# Mutating a nanobody against a bacterial sulfurtransferase

Target, a bacterial sulfurtransferase: MSTKNYLSKLADWSQDQALSIAAADAIELSADHIQVLDAARVFYDQYGFSPSMRPLCKTVAEHCGLEKGRSIYLLQLFPGSPAKLVARYAGLPKPKNCI

Starting nanobody, numbered sequentially along its chain: EVQLLESGGGLVQPGGSLRLSCAASGFTLDYGIMYWVRQAPGKGPEWVSTIEGKSGITYYADSVKGRFTISRDNSKNTLYLQMNSLRAEDTAVYYCAKLDEDDGDEDKYYRGQGTLVTVSS

Co-folded model of the target and the binder:
């Protein structure tokens, strides 16, 4: 897959950083959470903006499976605003930043 | 403007029941996703139950299945959570929430101020 390498413009990110940020919200990230964070980072690397719910569901479906690319699944993992929490834990800008 | 106002919380004994209400304004209940989230003292948020606006299909966390029922009354523009067989671990502030999956490039998330449910003998 060809990407535009937008992640290279962001600060370094790691799974340990994601775990620390989520722990501050009292959320323990599972492997299923990490799969979603990774899918969002792949999306950002290609398009240069953080996915809102519809693009997030689509990229999760493509990388993790159709059953996981659903708003209901994401709400279970990221209660509240899934797209905002995913961006926060994935070290991505807030999704409402439209350029 | 979307507003959500929860009510119906209170003190109840284990095994008891409560019905929470969420009065909605600024939208109709047949659009978007409506759900309940709870937060116990010192813990993170926990998803409880969802109702899809168009389909009316309902979903429940495993911890509440068979005890809680989400429903709506479109004539009153009100979402409900019927909570039966309450346990101490159900003690939390309960929030009514809405997520609009816009056709555009922004989601809209709304949450009420919450209503406290305390389950204690």

All structures and outcomes here are computed predictions, and none has been tested by experiment.

## Step 1: Thr50Tyr and Glu101Tyr

Q: Is the nanobody predicted to bind better with Thr50Tyr and Glu101Tyr?

A: No, worse, so the starting design stays the running best. In CDR2, Thr50 only grazes target Ile72, whereas Tyr50 packs against target Ile72 and Leu75 and hydrogen-bonds to Ser71. In CDR3, position 101 trades its own bond to Ser71 for packing against target Met53 and Arg54. Two large rings may crowd the interface, though neither can be blamed alone.

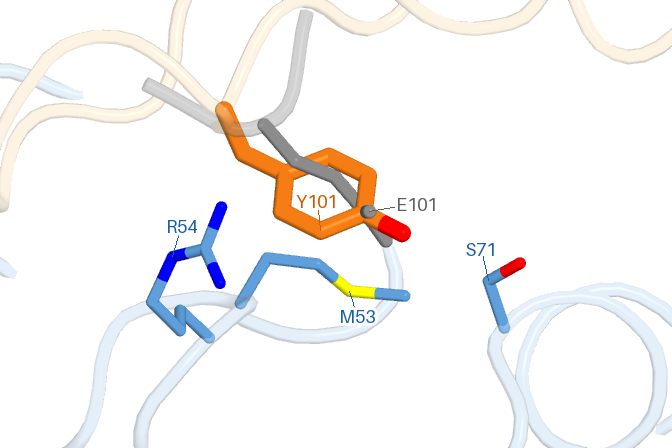
Glu101Tyr beside target Met53, Arg54 and Ser71, with the old side chain gray, the new one orange and target residues blue. Throughout, dashed lines are the polar contacts of just the one model drawn; only those that persist from model to model count as bonds in the text.

## Step 2: Asp107Thr and Tyr109Phe

Q: Can you tell me what Asp107Thr and Tyr109Phe do to predicted affinity?

A: They lower it and are dropped. Asp107 in CDR3 rests against target Ser52 and Met53 and hydrogen-bonds to the Met53 backbone, while threonine merely brushes target Asn97, Cys98 and Ile99. Phe109 keeps tyrosine's packing against target Gly80 and Ser81, which suggests, without proving, that the cost lies at 107.

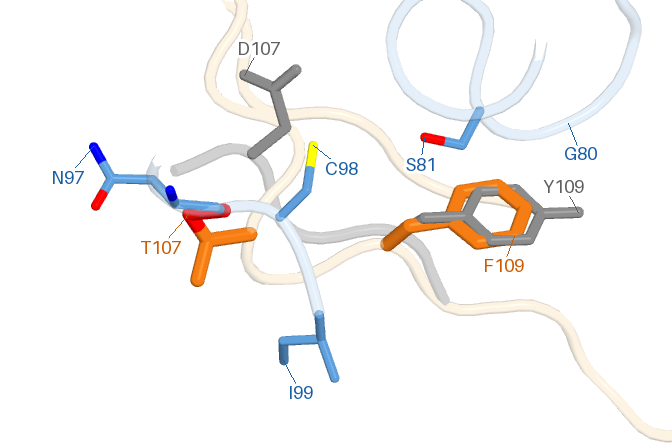
Asp107Thr and Tyr109Phe near target Gly80, Ser81 and Asn97 to Ile99, with the old binder overlaid on the new pose.

## Step 3: Tyr35Trp

Q: Please excuse the basic question, but what does Tyr35Trp do to predicted affinity?

A: It reduces it sharply, so Tyr35 stays. Either ring at this CDR1 position lies against target Leu75, but tryptophan loses the hydrogen bond to the backbone of target Gly80. Its larger ring may also fit the space poorly.

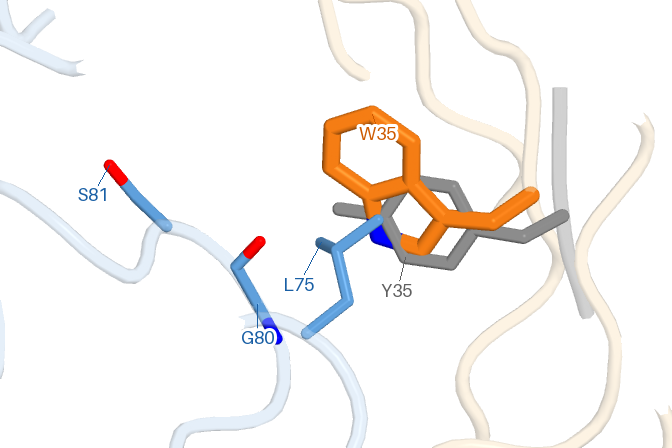
Tyr35Trp beside target Leu75, Gly80 and Ser81.

## Step 4: Asp105Trp

Q: Does the modelled nanobody bind better with Asp105Trp?

A: No, about the same, and the mutation is not kept. Asp105 in CDR3 skims target Ser52, and tryptophan just reaches target Lys96, so its large surface goes mostly unused. New packing elsewhere, of binder Trp47 against target Pro79 and binder Glu101 against target Met53, brings no clear gain.

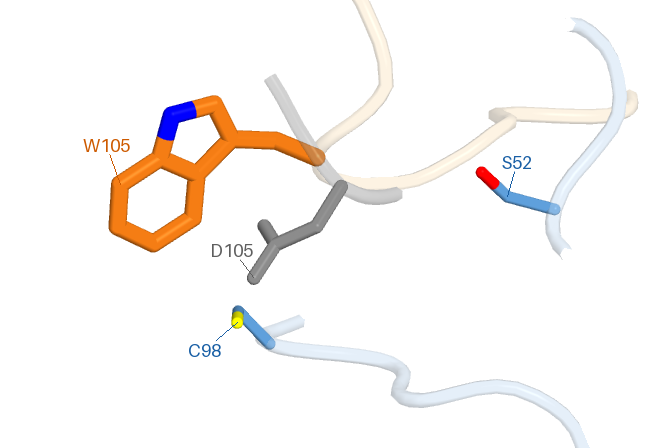
Asp105Trp near target Ser52 and Cys98.

## Step 5: Tyr109Asn

Q: Can you tell me what Tyr109Asn does to computed affinity?

A: It leaves it about unchanged, so Tyr109 stays. Ring packing against target Gly80 and Ser81 gives way to a hydrogen bond with Ser81. Binder Asp102 gains a salt bridge to target Arg54, while binder Leu99 and Asp107 lose hold of target Met53. These changes may offset one another.

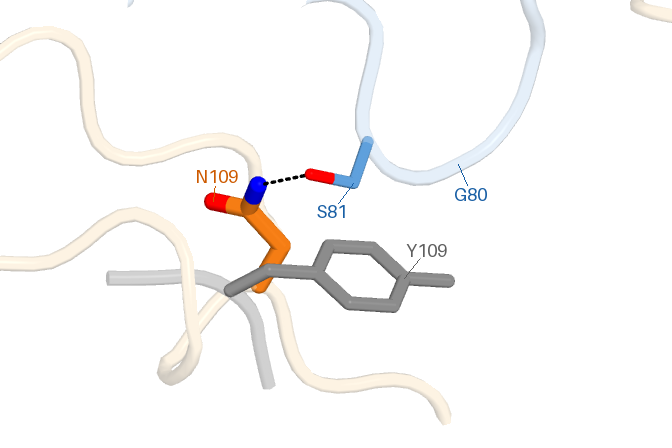
Tyr109Asn beside target Gly80 and Ser81.

## Step 6: Glu52Met

Q: A basic question, perhaps, but what does Glu52Met do to predicted affinity?

A: It reduces it greatly and is discarded. Binder Glu52 in CDR2 has only glancing contact with target Ile72, yet with methionine the nanobody can no longer be placed reliably. The contacts do not explain so large a loss.

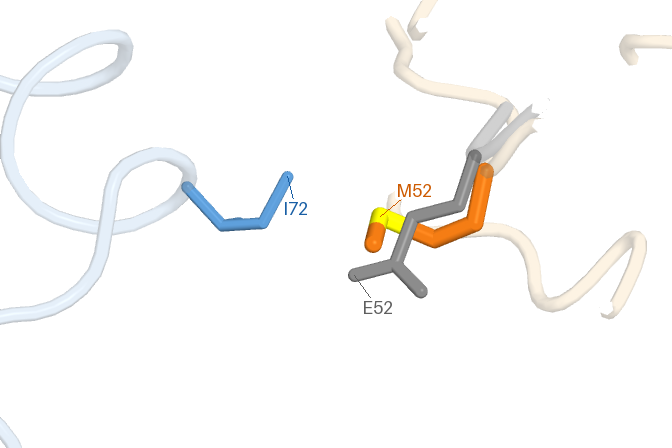
Glu52Met near target Ile72, with the variant overlaid on the earlier pose.

## Step 7: Glu106Leu and Tyr109Asp

Q: Is binding expected to be better with Glu106Leu and Tyr109Asp?

A: No, about the same, and neither is kept. Glu106 in CDR3 grazes target Ser52 and Lys96, whereas leucine settles against Ser52 and Pro95. Asp109 gives up the ring's packing and finds no lasting partner. Binder Leu99 gains target Pro82 while binder Asp107 loses target Met53, so gains and losses may again balance.

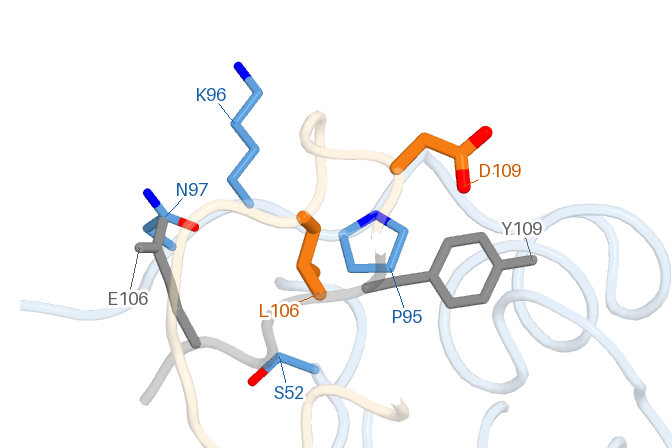
Glu106Leu and Tyr109Asp with target Ser52 and Pro95 to Asn97, the old binder overlaid on the new pose.

## Step 8: Ile33Thr and Asp102Gln

Q: Can you tell me what Ile33Thr and Asp102Gln do to modelled affinity?

A: They lower it steeply, and both are dropped. Ile33 in CDR1 packs against target Leu75, and Asp102 in CDR3 only brushes target Arg54, but the variant's placement is uncertain. Smaller, polar threonine plausibly weakens a hydrophobic contact, although the two effects cannot be separated.

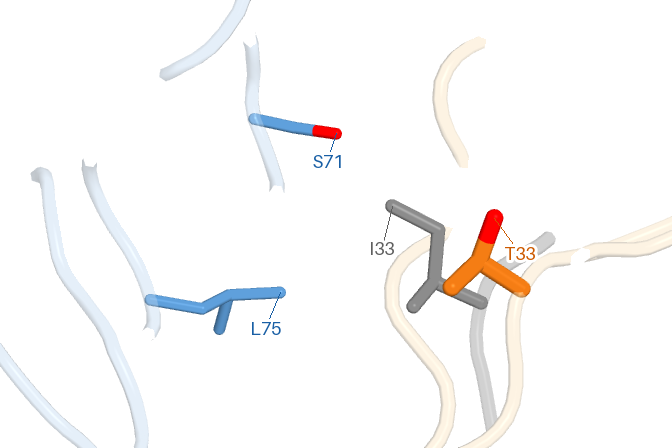
Ile33Thr beside target Ser71 and Leu75.

## Step 9: Tyr59Met

Q: Forgive a simple question, but what does Tyr59Met do to predicted affinity?

A: It reduces it greatly, so Tyr59 stays. This CDR2 tyrosine hydrogen-bonds to target Arg70 and leans on target Ile72. Methionine offers neither a hydroxyl nor a rigid ring, which may be why no dependable binding arrangement emerges.

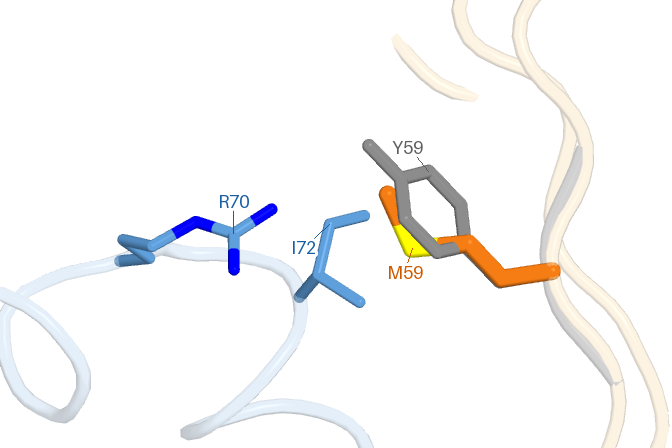
Tyr59Met near target Arg70 and Ile72, with the variant overlaid on the earlier pose.

## Step 10: Asp102Val and Glu106Tyr

Q: Is the nanobody predicted to bind better with Asp102Val and Glu106Tyr?

A: No, about the same, and the running best stands. Val102 loses a faint contact with target Arg54, while Tyr106 packs against target Lys96 and Asn97. Binder Trp47 gains target Ile72 and Leu75, perhaps compensating as binder Glu101 loses its hydrogen bond to target Ser71.

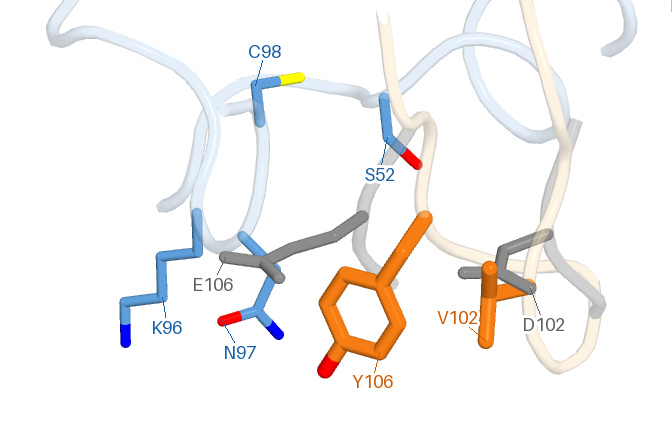
Glu106Tyr and Asp102Val with target Ser52 and Lys96 to Cys98.

## Step 11: Tyr59Leu

Q: Can you tell me what Tyr59Leu does to computed affinity?

A: It lowers it sharply and is discarded. Tyrosine holds target Arg70 and Ile72, whereas leucine, like methionine, leaves the nanobody's position in doubt. Hydrophobicity alone seems insufficient here, though the need could be for the ring, the hydroxyl or both.

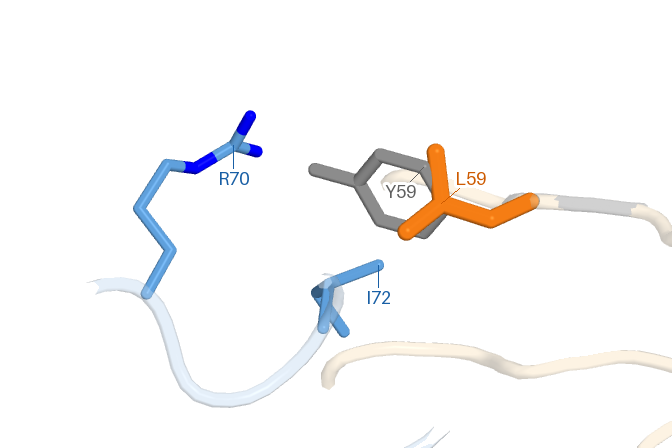
Tyr59Leu near target Arg70 and Ile72, with the variant overlaid on the earlier pose.

## Step 12: Glu106Leu

Q: Excuse my asking, but what does Glu106Leu alone do to predicted affinity?

A: It leaves it much the same, so Glu106 stays. Leucine exchanges light contact with target Ser52 and Lys96 for packing against Asn97. Binder Gly44 adds a backbone hydrogen bond to target Ala26, and binder Lys108 meets target Ile99. Extra contacts evidently need not improve a design.

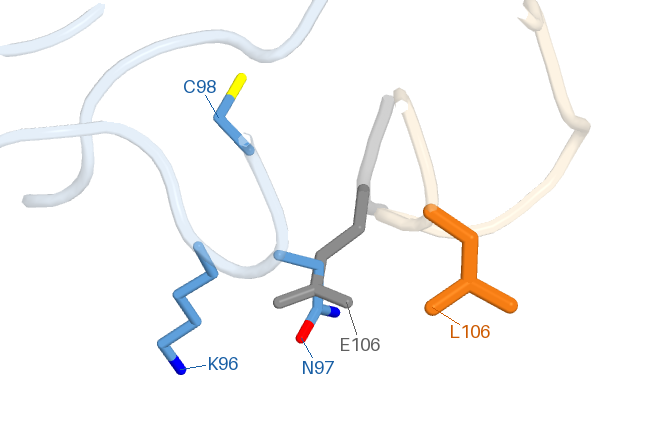
Glu106Leu beside target Lys96, Asn97 and Cys98.

## Step 13: Thr50Ala

Q: Does the modelled nanobody bind better with Thr50Ala?

A: Yes, better, and this becomes the running best. Alanine, like threonine, only grazes target Ile72, but binder Glu101 now packs against target Met53. That contact brings no clear gain in step 4, so it is an incomplete explanation. A smaller side chain at 50 may let its neighbours settle more comfortably.

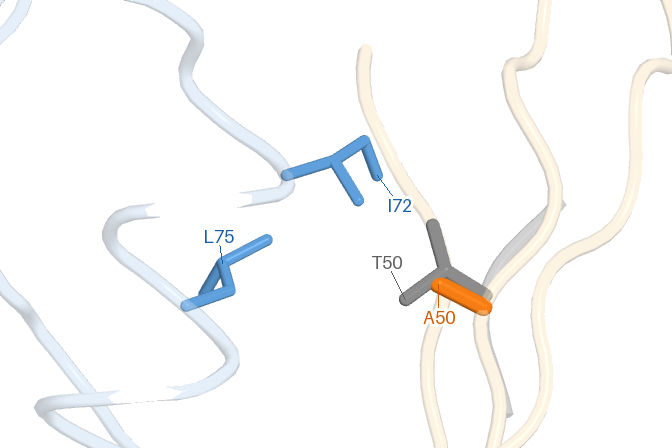
Thr50Ala beside target Ile72 and Leu75.

## Step 14: Glu106Leu and Asp107Tyr

Q: Can you tell me what adding Glu106Leu and Asp107Tyr does to predicted affinity?

A: It lowers it greatly, and neither is kept. Leu106 loosens glutamate's packing against target Asn97. Tyr107 reaches target Met53, Ala83 and Cys98 but loses Ser52 and the Met53 backbone bond. Binder Ile33, Val37 and Glu101 also lose target Ile72, Pro79 and Met53, respectively. Since Glu106Leu alone is tolerated before Thr50Ala, the bulky tyrosine is the likelier cause.

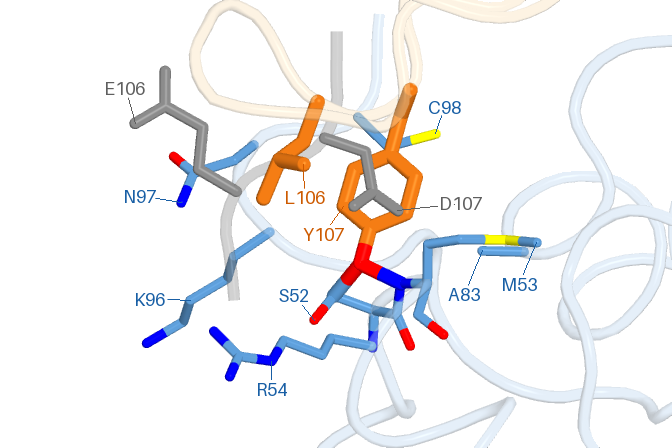
Asp107Tyr and Glu106Leu among target residues including Ser52, Met53, Ala83, Asn97 and Cys98.

## Step 15: Ala50Thr and Asp102Tyr

Q: Another basic question: what do Ala50Thr and Asp102Tyr do to computed affinity?

A: They reduce it sharply and are dropped. The restored Thr50 presses against target Ile72, which binder Ile33 no longer packs against. Position 102 loses the backbone hydrogen bond it makes to target Arg54 in the running best. Undoing Thr50Ala probably explains part of the loss, and tyrosine may add to it.

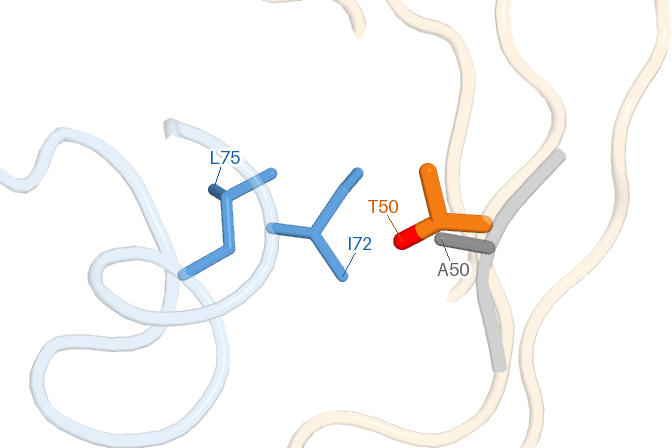
Ala50Thr beside target Ile72 and Leu75.

## Step 16: Asp105His and Asp107Gln

Q: Is binding expected to be better with Asp105His and Asp107Gln?

A: No, worse, so both aspartates stay. His105 gives up the running best's backbone hydrogen bond to target Ser52 and only skims target Asn97. Gln107 still lies against target Met53 but loses its backbone bond and the Ser52 contact, and binder Glu101 loses Met53. Short, charged aspartate may suit that backbone better, though either mutation could be responsible.

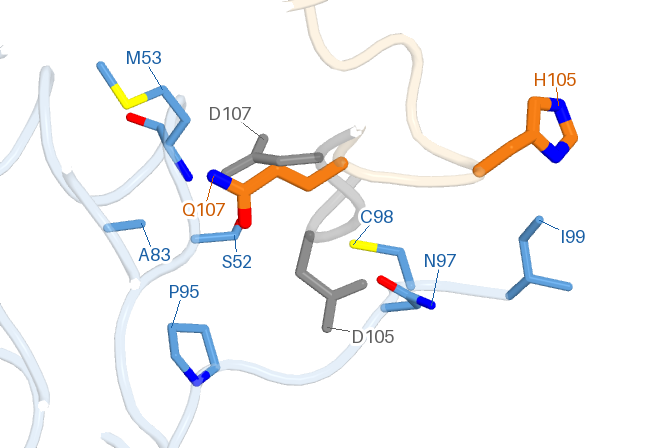
Asp107Gln and Asp105His among target residues including Ser52, Met53 and Asn97.

## Step 17: Tyr35Ser and Asp102Val

Q: Can you tell me what Tyr35Ser and Asp102Val do to predicted affinity?

A: They raise it, and both join the running best. Ser35 gives up target Leu75 and Gly80, Val102 loses the backbone bond to target Arg54, and binder Asp105 loses its bond to target Ser52. Binder Asp103, however, now packs against Arg54 and forms a salt bridge with it, which may outweigh those losses. Neither mutation can be credited alone. Because the Gly80 bond is dispensable here, bulk looks the likelier problem with Tyr35Trp.

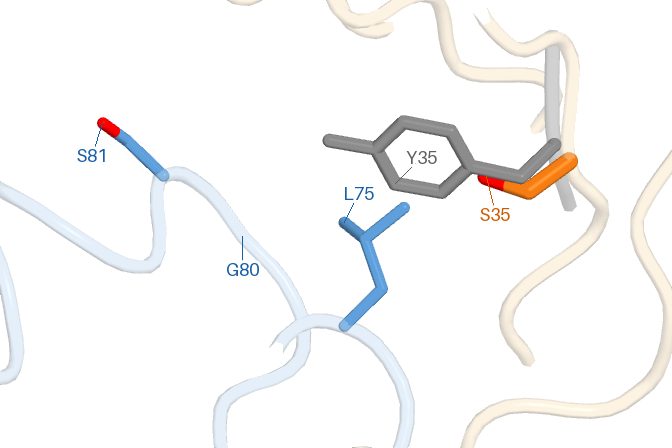
Tyr35Ser beside target Leu75, Gly80 and Ser81.

## What the predictions favor

The best design carries Tyr35Ser, Thr50Ala and Asp102Val and is predicted to bind far better than the start: EVQLLESGGGLVQPGGSLRLSCAASGFTLDYGIMSWVRQAPGKGPEWVSAIEGKSGITYYADSVKGRFTISRDNSKNTLYLQMNSLRAEDTAVYYCAKLDEVDGDEDKYYRGQGTLVTVSS

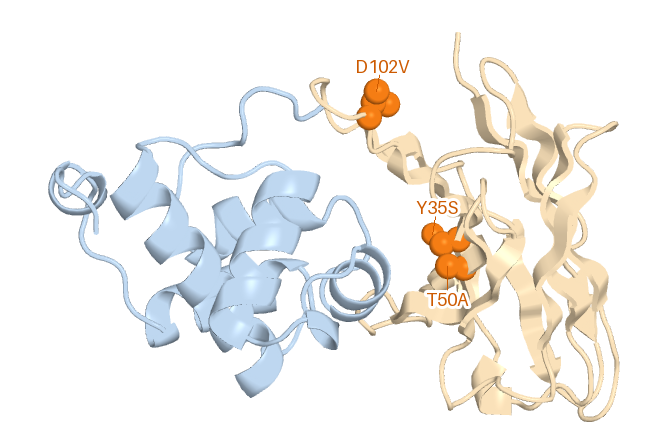
The final complex, with the target pale blue, the binder pale orange and side chains that differ from the start as orange spheres.

The predictions favor a hydrophobic centre, with binder Ile33 and Tyr59 against target Ile72, and binder Ile33 and Leu99 against target Leu75. Leu99 also meets target Met53 and Pro82. In the binder's unmutated framework, Val37 and Pro45 cover target Pro79, and Trp47 rests against target Gln76.

Acidic CDR3 side chains supply the polar contacts: Glu101 to target Ser71, Asp103 to target Arg54 and Asp107 to the backbone of target Met53. Every variant replacing Asp107 fares worse, although each carries a second mutation, and steps 5 and 7 lose its bond without a net cost.

On the binder, the predictions favor keeping Tyr59, Glu52 and probably Ile33 and Asp107, with small alanine at 50 and serine at 35 paired with valine at 102. Positions 105, 106 and 109 tolerate some changes without gain. The changes to avoid are tryptophan at 35, methionine at 52, methionine or leucine at 59, and probably bulky rings at 50 and 107.